Editing a minibinder against a Roseivivax DUF2383 domain-containing protein

Target sequence: MSDPLQSALLAVIELVPAAKSALAEAGAQLDASQRKAAFKFSGKLDDGKVFHDRHLEELERLLKPLQKIIEAGERTEVIVDEGYVDESWIQTILIPEVRELQETCAPLFKLRDALRHVRDLRRVDRIYSQLAH

Starting binder sequence: MSEEEKLVRLIVRIFKIILMLIKSYVNKKEKKGIPIPEKNLDKISEIADLVKETKEVFVDHLSSDPELASYLKKELDEIYDELISILKKYKK

Co-folded model of the target and the binder:
């Protein structure tokens, strides 16, 4: 009878085809302009190359400051003592720009999540191969 | 306008708006003679770090478009310098 660790790894390995499908679906959901907006990353999805961890590392490197900018803008009270900030100015000027950035980045965040899922399944698959060896 | 240029300009606009918000807050505190709480100076410092991080990541990423990279670097250096000037004036 397999131990609990081995049983859990076999269940996760069954998810590998689903993870590959999720990556393909995420790539297919990006249009050409969204891929170009992903800077260097979008071209690699189109040339048929196999996903590598470096692709995820570069995407995360770009998205990290973008996510921080979105969060800083959404909180709007990044500096606020209550009552010192003009709420009308925030709502009419700052928030629309932050929403535009969120919309621009949304498909890239979806792609990052899909690539993280594939990476995690590959790591579990490597562990299973070592154990089954 | 390329999608990369649109993104870069949007980043710059957001940081300029945040800088103007910070300057307005600091000016109101100074007019009233109210010291700026240390927690808020720390938040300004976090924004300055974010400006610097954004510049380093995106200027490096844009090496194939030197005009756009130069525009981004110039704008974010100016914003960073203004934030540092505020921090030097008010942070212990």

All structures and binding effects here are inferred by computation, not observed in experiments.

What does I to V at binder position 18 do to predicted affinity? It leaves it about unchanged. Both side chains, in the binder's first helix, only graze target L94, so the lost carbon seems to matter little. The starting binder remains the working design.

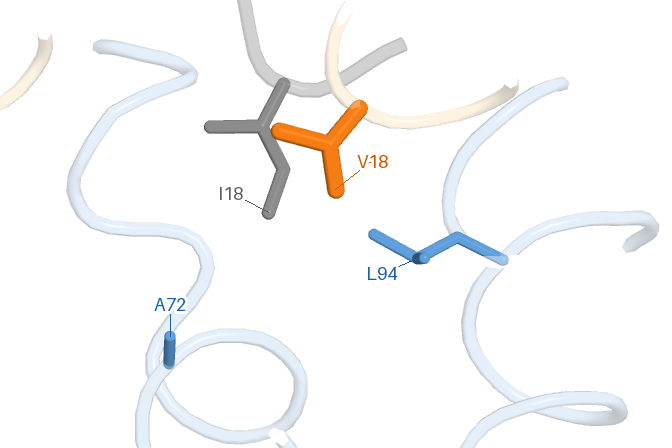
I to V at position 18 near target A72 and L94, with the old side chain gray, the new one orange and target residues blue. Throughout, dashed lines are the polar contacts of just the one model drawn; the text counts only contacts that most of the models share.

Does I to A at position 18 hurt binding? Yes, predicted binding suffers badly, and no reliable complex emerges. The faint contact with target L94 does not explain this. Since valine is tolerated, the site may need a minimum of hydrophobic bulk.

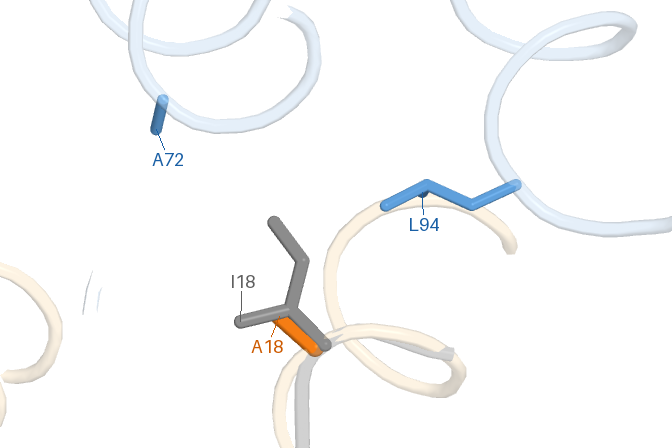
I to A at position 18, overlaid on the earlier pose, near target A72 and L94.

Is L to S at position 50 expected to increase affinity? No, a large decrease is expected, with no dependable placement on the target. This second-helix leucine lies against target P65, K68 and I69, a largely nonpolar patch that a small, polar serine probably cannot cover.

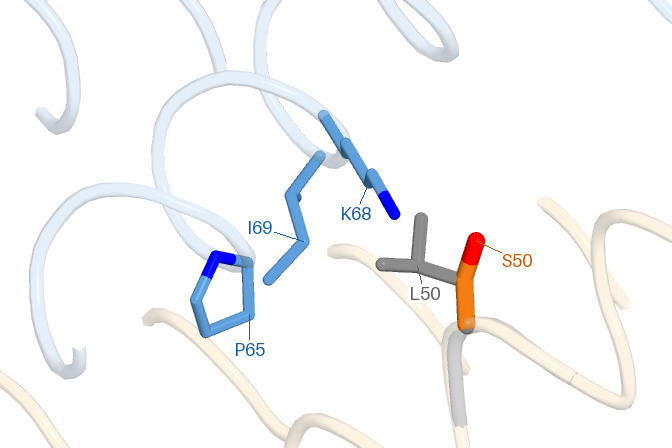
L to S at position 50, overlaid on the earlier pose, with target P65, K68 and I69.

Would E to P at position 4, L to I at 7, I to R at 14 and Y to H at 25 make the binder better? Probably not; the variant looks far worse and its binding mode is unresolved. Arginine brings charge where binder I14 met target I69, E97 and L101, histidine shrinks the ring touching target I79, D81 and Y84, and proline can disturb a helix. Any of these could contribute.

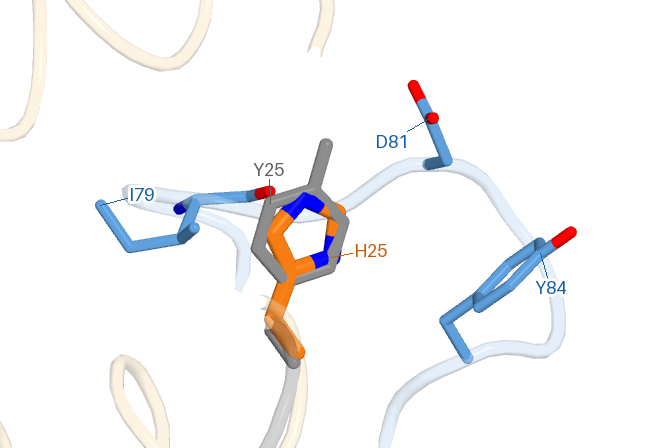
Y to H at position 25, overlaid on the earlier pose, with target I79, D81 and Y84.

Would a variant with E to A at position 3, M to A at 20, L to F at 21 and V to I at 57 bind less well than the working design? Yes, it is predicted to bind much less well, with no convincing arrangement. Binder E3 and M20 had no stable target contacts, but L21 met target V85, and V57 met target R61, L62 and P65. Larger side chains may crowd those sites.

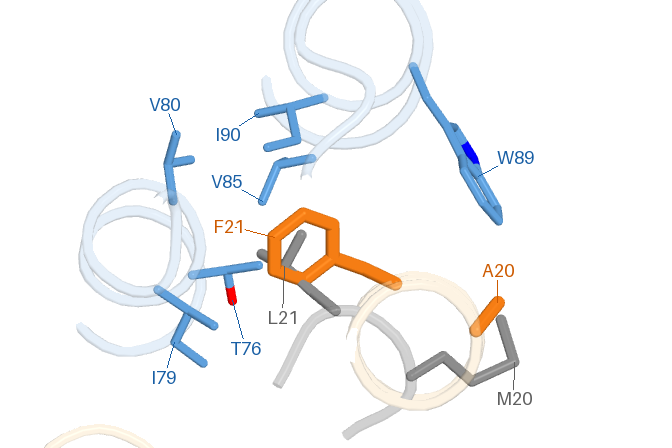
L to F at position 21 and M to A at 20, with target residues including V85, W89 and I90.

Is complex formation favored or disfavored by Y to F at position 25? Favored, the prediction says. Removing the hydroxyl gives up a hydrogen bond to target D81, and the ring trades target I79 for V80 while staying against D81 and Y84. Binder I18, L21 and K43 gain contacts with target A72, T76 and I79 respectively, suggesting a closer overall fit. This becomes the working design.

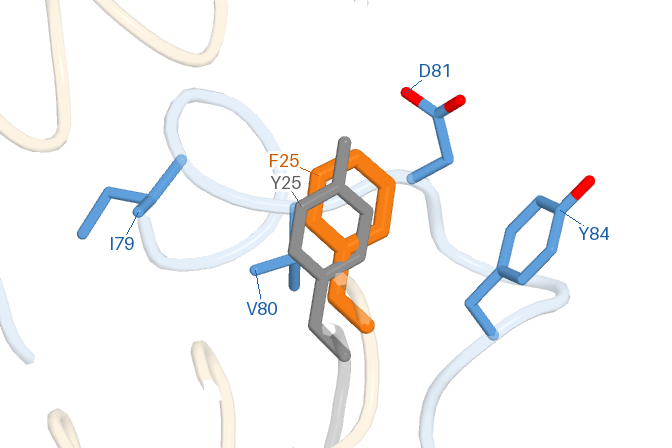
Y to F at position 25, with target I79, V80, D81 and Y84.

What do L to V at position 10, F to Y at 25, N to Q at 40 and K to S at 43 do to predicted affinity? They leave it much the same. Tyrosine restores the hydrogen bond to target D81, while valine loses target E97. Glutamine gives up a hydrogen bond to the target's I79 backbone, and serine makes one to its V78 backbone. Gains and losses may cancel, and the edits are not kept.

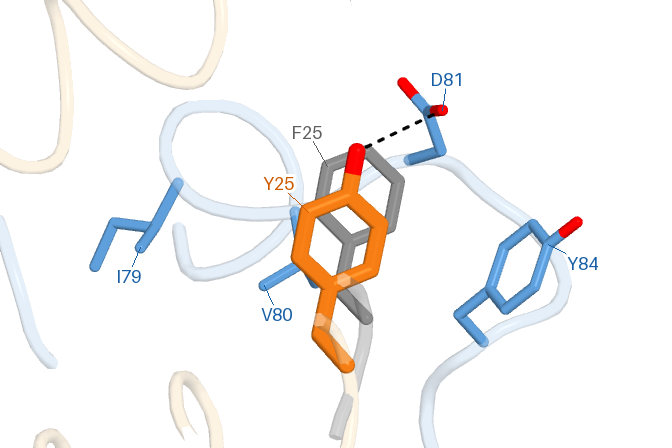
F to Y at position 25, with target I79, V80, D81 and Y84.

Do E to Y at position 4, L to Y at 10, L to W at 50 and H to F at 61 hurt binding? Yes, severely in the prediction, which finds no trustworthy complex. Binder E4 can no longer form its salt bridge with target K40. Large rings also replace the leucines beside target L101 and I69, where room may be limited.

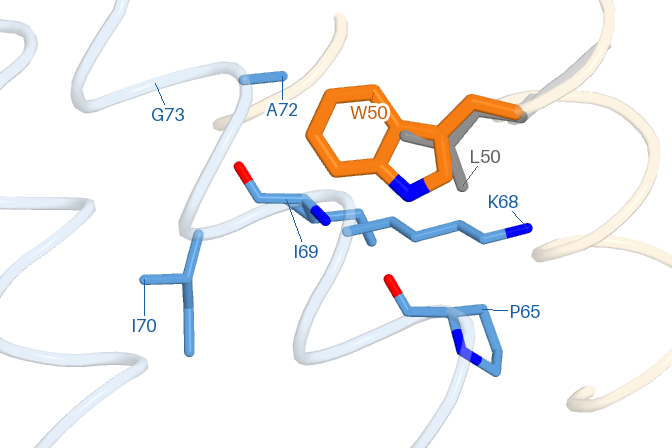
L to W at position 50, overlaid on the earlier pose, with target residues including P65, K68 and I69.

Are E to W at position 4, I to F at 14, K to Y at 28 and K to A at 32 expected to increase affinity? No, a decrease is expected. Tryptophan exchanges the salt bridge for contacts with target S33, A37 and L62. Phenylalanine keeps target I69 but leaves E97, V98 and L101 for A72 and G73, perhaps because it fits poorly in the isoleucine's place. Tyrosine retains target Y84, whereas alanine loses it.

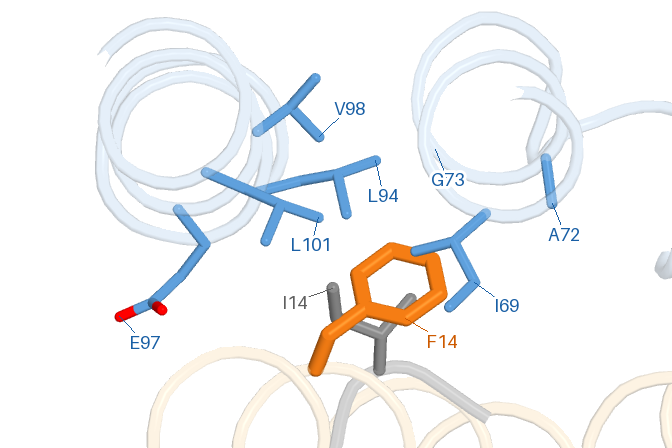
I to F at position 14, with target residues including I69, A72, G73 and L101.

Would E to D at position 4, L to D at 7, L to A at 10 and F to Q at 15 make the binder better? Probably not; it looks far worse, and its position on the target is uncertain. Binder L7, L10 and F15 covered target L66, L101 and I69 respectively. Charged, small or polar replacements plausibly strip away that hydrophobic cover.

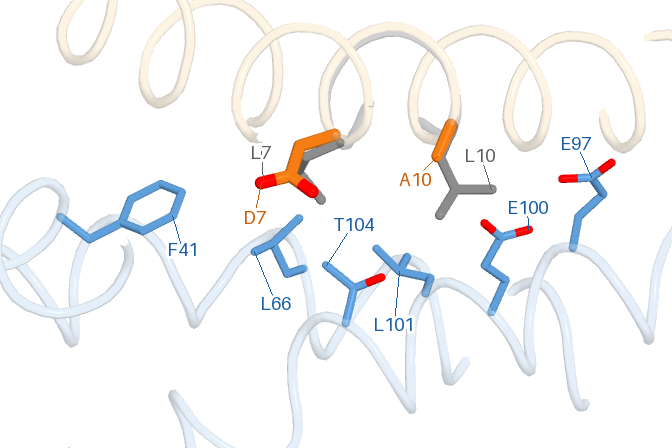
L to A at position 10 and L to D at 7, overlaid on the earlier pose, with target residues including L66 and L101.

Would a variant with K to G at position 6, R to M at 13, I to P at 22 and K to R at 32 bind less well? Yes, it is predicted to bind far less well, and in a different orientation. The salt bridge from position 13 to target E97 disappears, as does position 22's contact with target I79. Methionine now meets target A72, and the new arginine pairs with target E25 and E100. Glycine and proline may also destabilize the first helix.

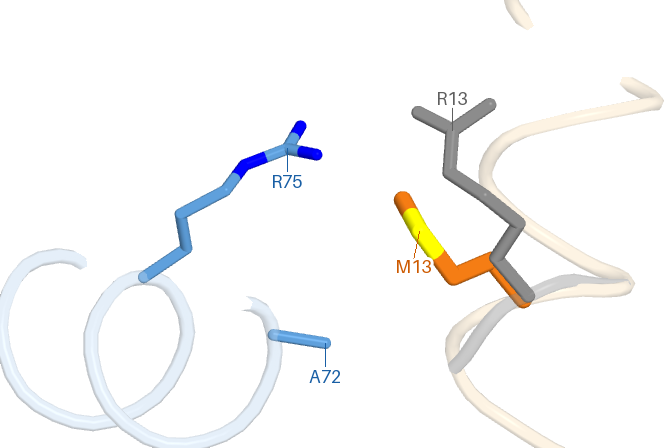
R to M at position 13, with the old binder overlaid on the new pose, near target A72 and R75.

Is complex formation favored or disfavored by I to L at position 18, I to L at 22, I to M at 44 and L to I at 50? Neither, as modelled. Position 18 moves from target A72 to L94, position 22 keeps I79, position 44 loses a faint contact, and position 50 retains only K68. Preserving hydrophobic character and similar size seems sufficient, and the working design stays.

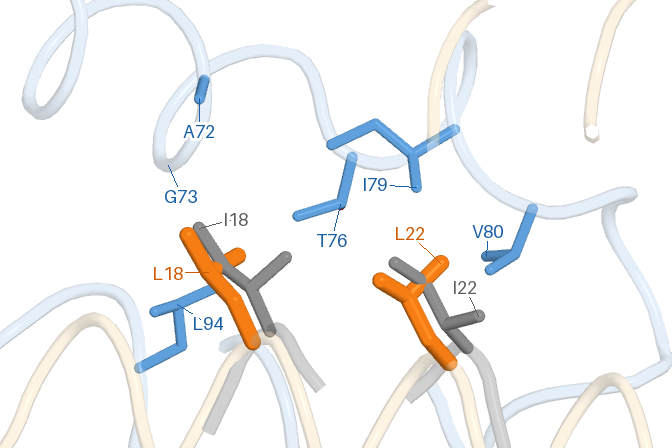
I to L at positions 18 and 22, with target residues including A72, I79 and L94.

What does H to F at position 61 do to predicted affinity? It leaves it about where it was. The new ring keeps target F41 and L62 and adds E58, but the extra contact brings no evident benefit, so the edit is set aside.

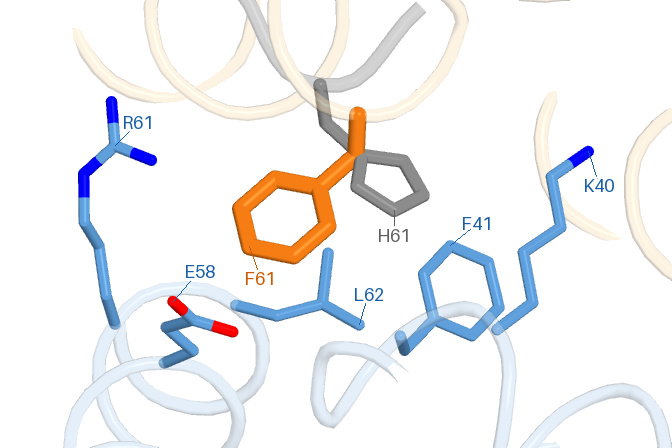
H to F at position 61, with target residues including F41, E58 and L62.

Do I to V at position 14, K to N at 29, I to W at 47 and F to R at 58 hurt binding? Yes, predicted binding falls sharply and the binder docks differently. Valine leaves the target's I69 and L101 patch, asparagine loses the salt bridge to target D81, and tryptophan moves from target I79 to V85. Arginine abandons target L62 and L66, a greasy surface likely ill suited to charge.

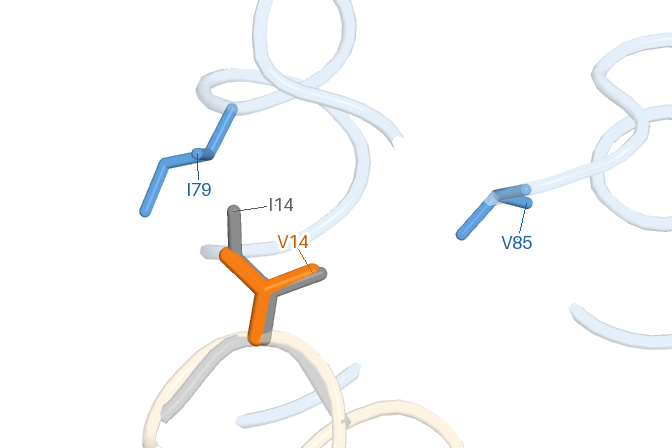
I to V at position 14, with the old binder overlaid on the new pose, near target I79 and V85.

Are I to T at position 14, I to V at 47, L to V at 50 and E to A at 53 expected to increase affinity? No, a large decrease is expected, and the binder shifts. Position 47 still meets target I79, but threonine keeps only target I69, position 50 keeps only K68, and alanine removes the salt bridge to K68. Shrinking side chains on both helices probably leaves the interface underfilled.

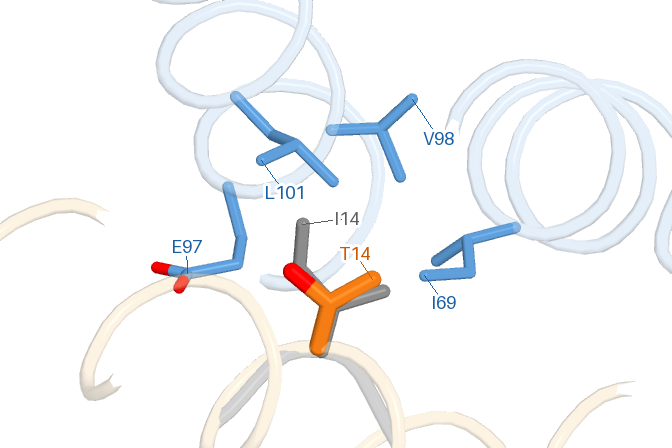
I to T at position 14, with the old binder overlaid on the new pose, near target I69, E97, V98 and L101.

Would E to F at position 3, N to K at 40, K to A at 43 and H to F at 61 make the binder better? Probably, yes; predicted binding improves. Binder F3 reaches target T104 and L108, where glutamate only brushed S33. Binder K40 replaces a hydrogen bond to the target's I79 backbone with bonds to the E77 and V78 backbone, and pairs with acidic D81. Binder A43 keeps target V78 and I79, and F61 keeps L62. The edit at 61 was neutral alone, which points toward the other three without separating them. All four enter the working design.

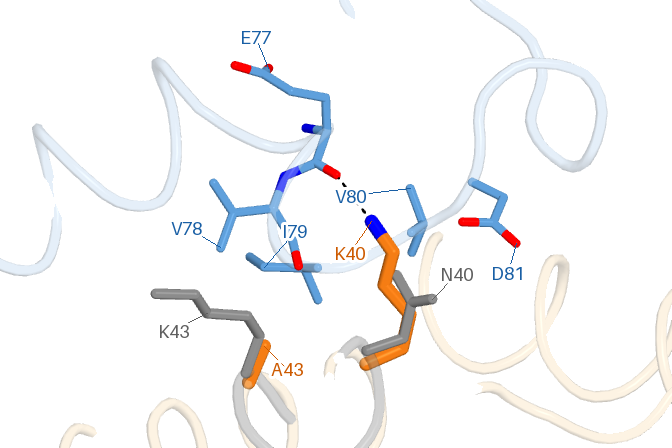
N to K at position 40 and K to A at 43, with target E77 through D81.

Would the variant with F to M at position 25 bind less well than the working design? No, it is predicted to bind about as well. Methionine covers the same target V80, D81 and Y84, so a ring seems dispensable here. Phenylalanine stays.

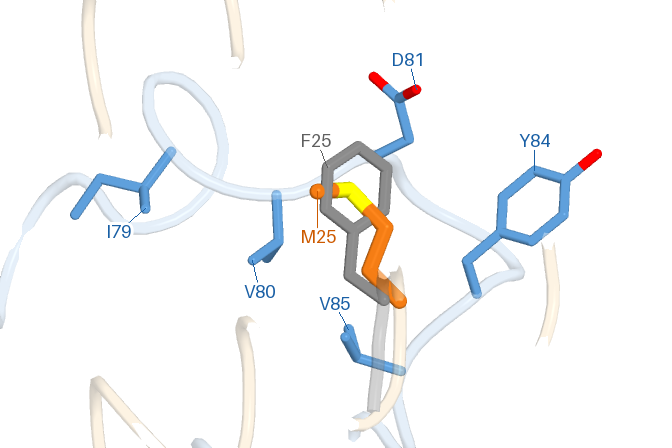
F to M at position 25, with target residues including V80, D81 and Y84.

Is complex formation favored or disfavored by I to V at position 14, I to K at 17, N to E at 27 and A to K at 43? Neither, in the prediction. Valine loses target L101, position 43 loses target I79, and position 27 remains off the interface. Binder K17 gives up target L94 but lies along W89 and I93 and forms a salt bridge with E97, which may compensate. The edits are not adopted.

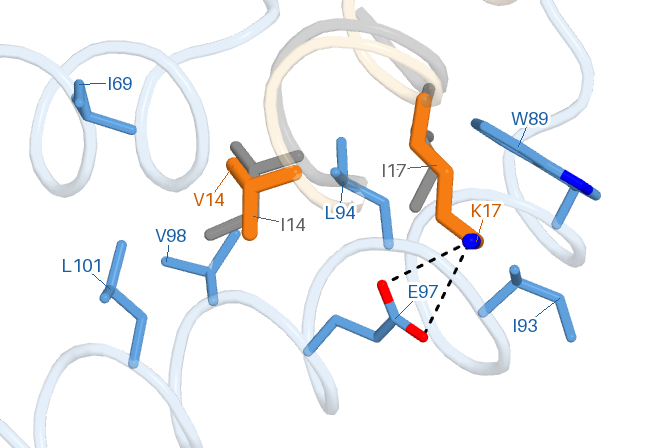
I to V at position 14 and I to K at 17, with target residues including I69, W89, I93 and E97.

What does I to V at position 14 alone do to predicted affinity? It leaves it essentially unchanged. Valine loses target L101 but keeps I69, E97 and V98. This suggests that the earlier collapse involving this edit depended on the accompanying changes. Isoleucine stays.

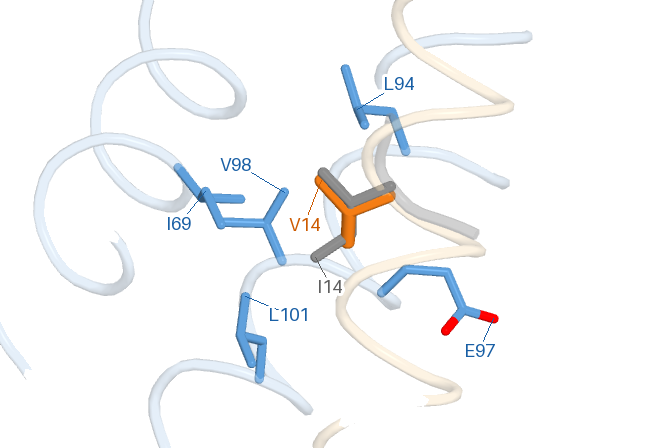
I to V at position 14, with target I69, L94, E97, V98 and L101.

The best design combines Y to F at position 25 with E to F at 3, N to K at 40, K to A at 43 and H to F at 61. It is predicted to bind far better than the starting binder, with a confidently modelled interface.

Final binder sequence: MSFEEKLVRLIVRIFKIILMLIKSFVNKKEKKGIPIPEKKLDAISEIADLVKETKEVFVDFLSSDPELASYLKKELDEIYDELISILKKYKK

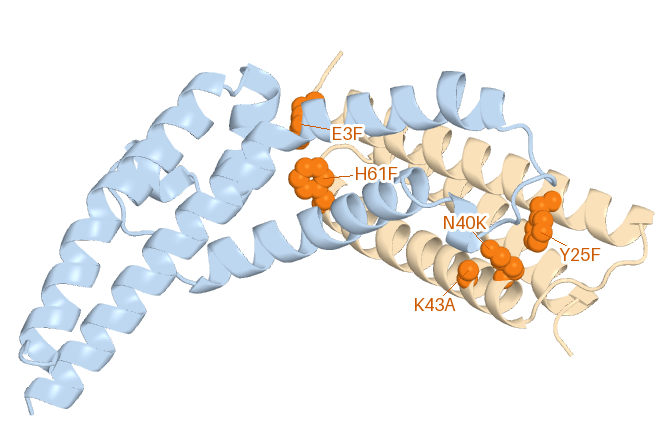
The final complex, with the target pale blue, the binder pale orange and side chains that differ from the start as orange spheres.

For this target, the predictions favor a hydrophobic face across two binder helices. Positions 7, 10, 11, 14 and 15 cover target L66, I69 and L101, while 50, 57 and 58 cover the stretch from target L62 to I69. Medium aliphatic side chains suit positions 14, 18 and 50: isoleucine or valine at 14, either of those or leucine at 18, and leucine or isoleucine at 50. Near target V80 and Y84, phenylalanine or methionine serves at position 25 without a side-chain hydrogen bond.

Around this face, the favored design sets binder K6, R13, K29 and K40 against the target's acidic E100, E97 and D81, and binder E53 and D60 against its basic K68 and R61. Binder F3 extends the hydrophobic contact to target L108, though its benefit, like that of binder K40, appears only in combination.

The clearest things to avoid are alanine at position 18 and serine at 50. With less certainty, since the edits came in groups, the predictions also disfavor polar or charged residues in the hydrophobic center, bulky rings at 10, 14, 21, 47 or 50, and proline in the first helix.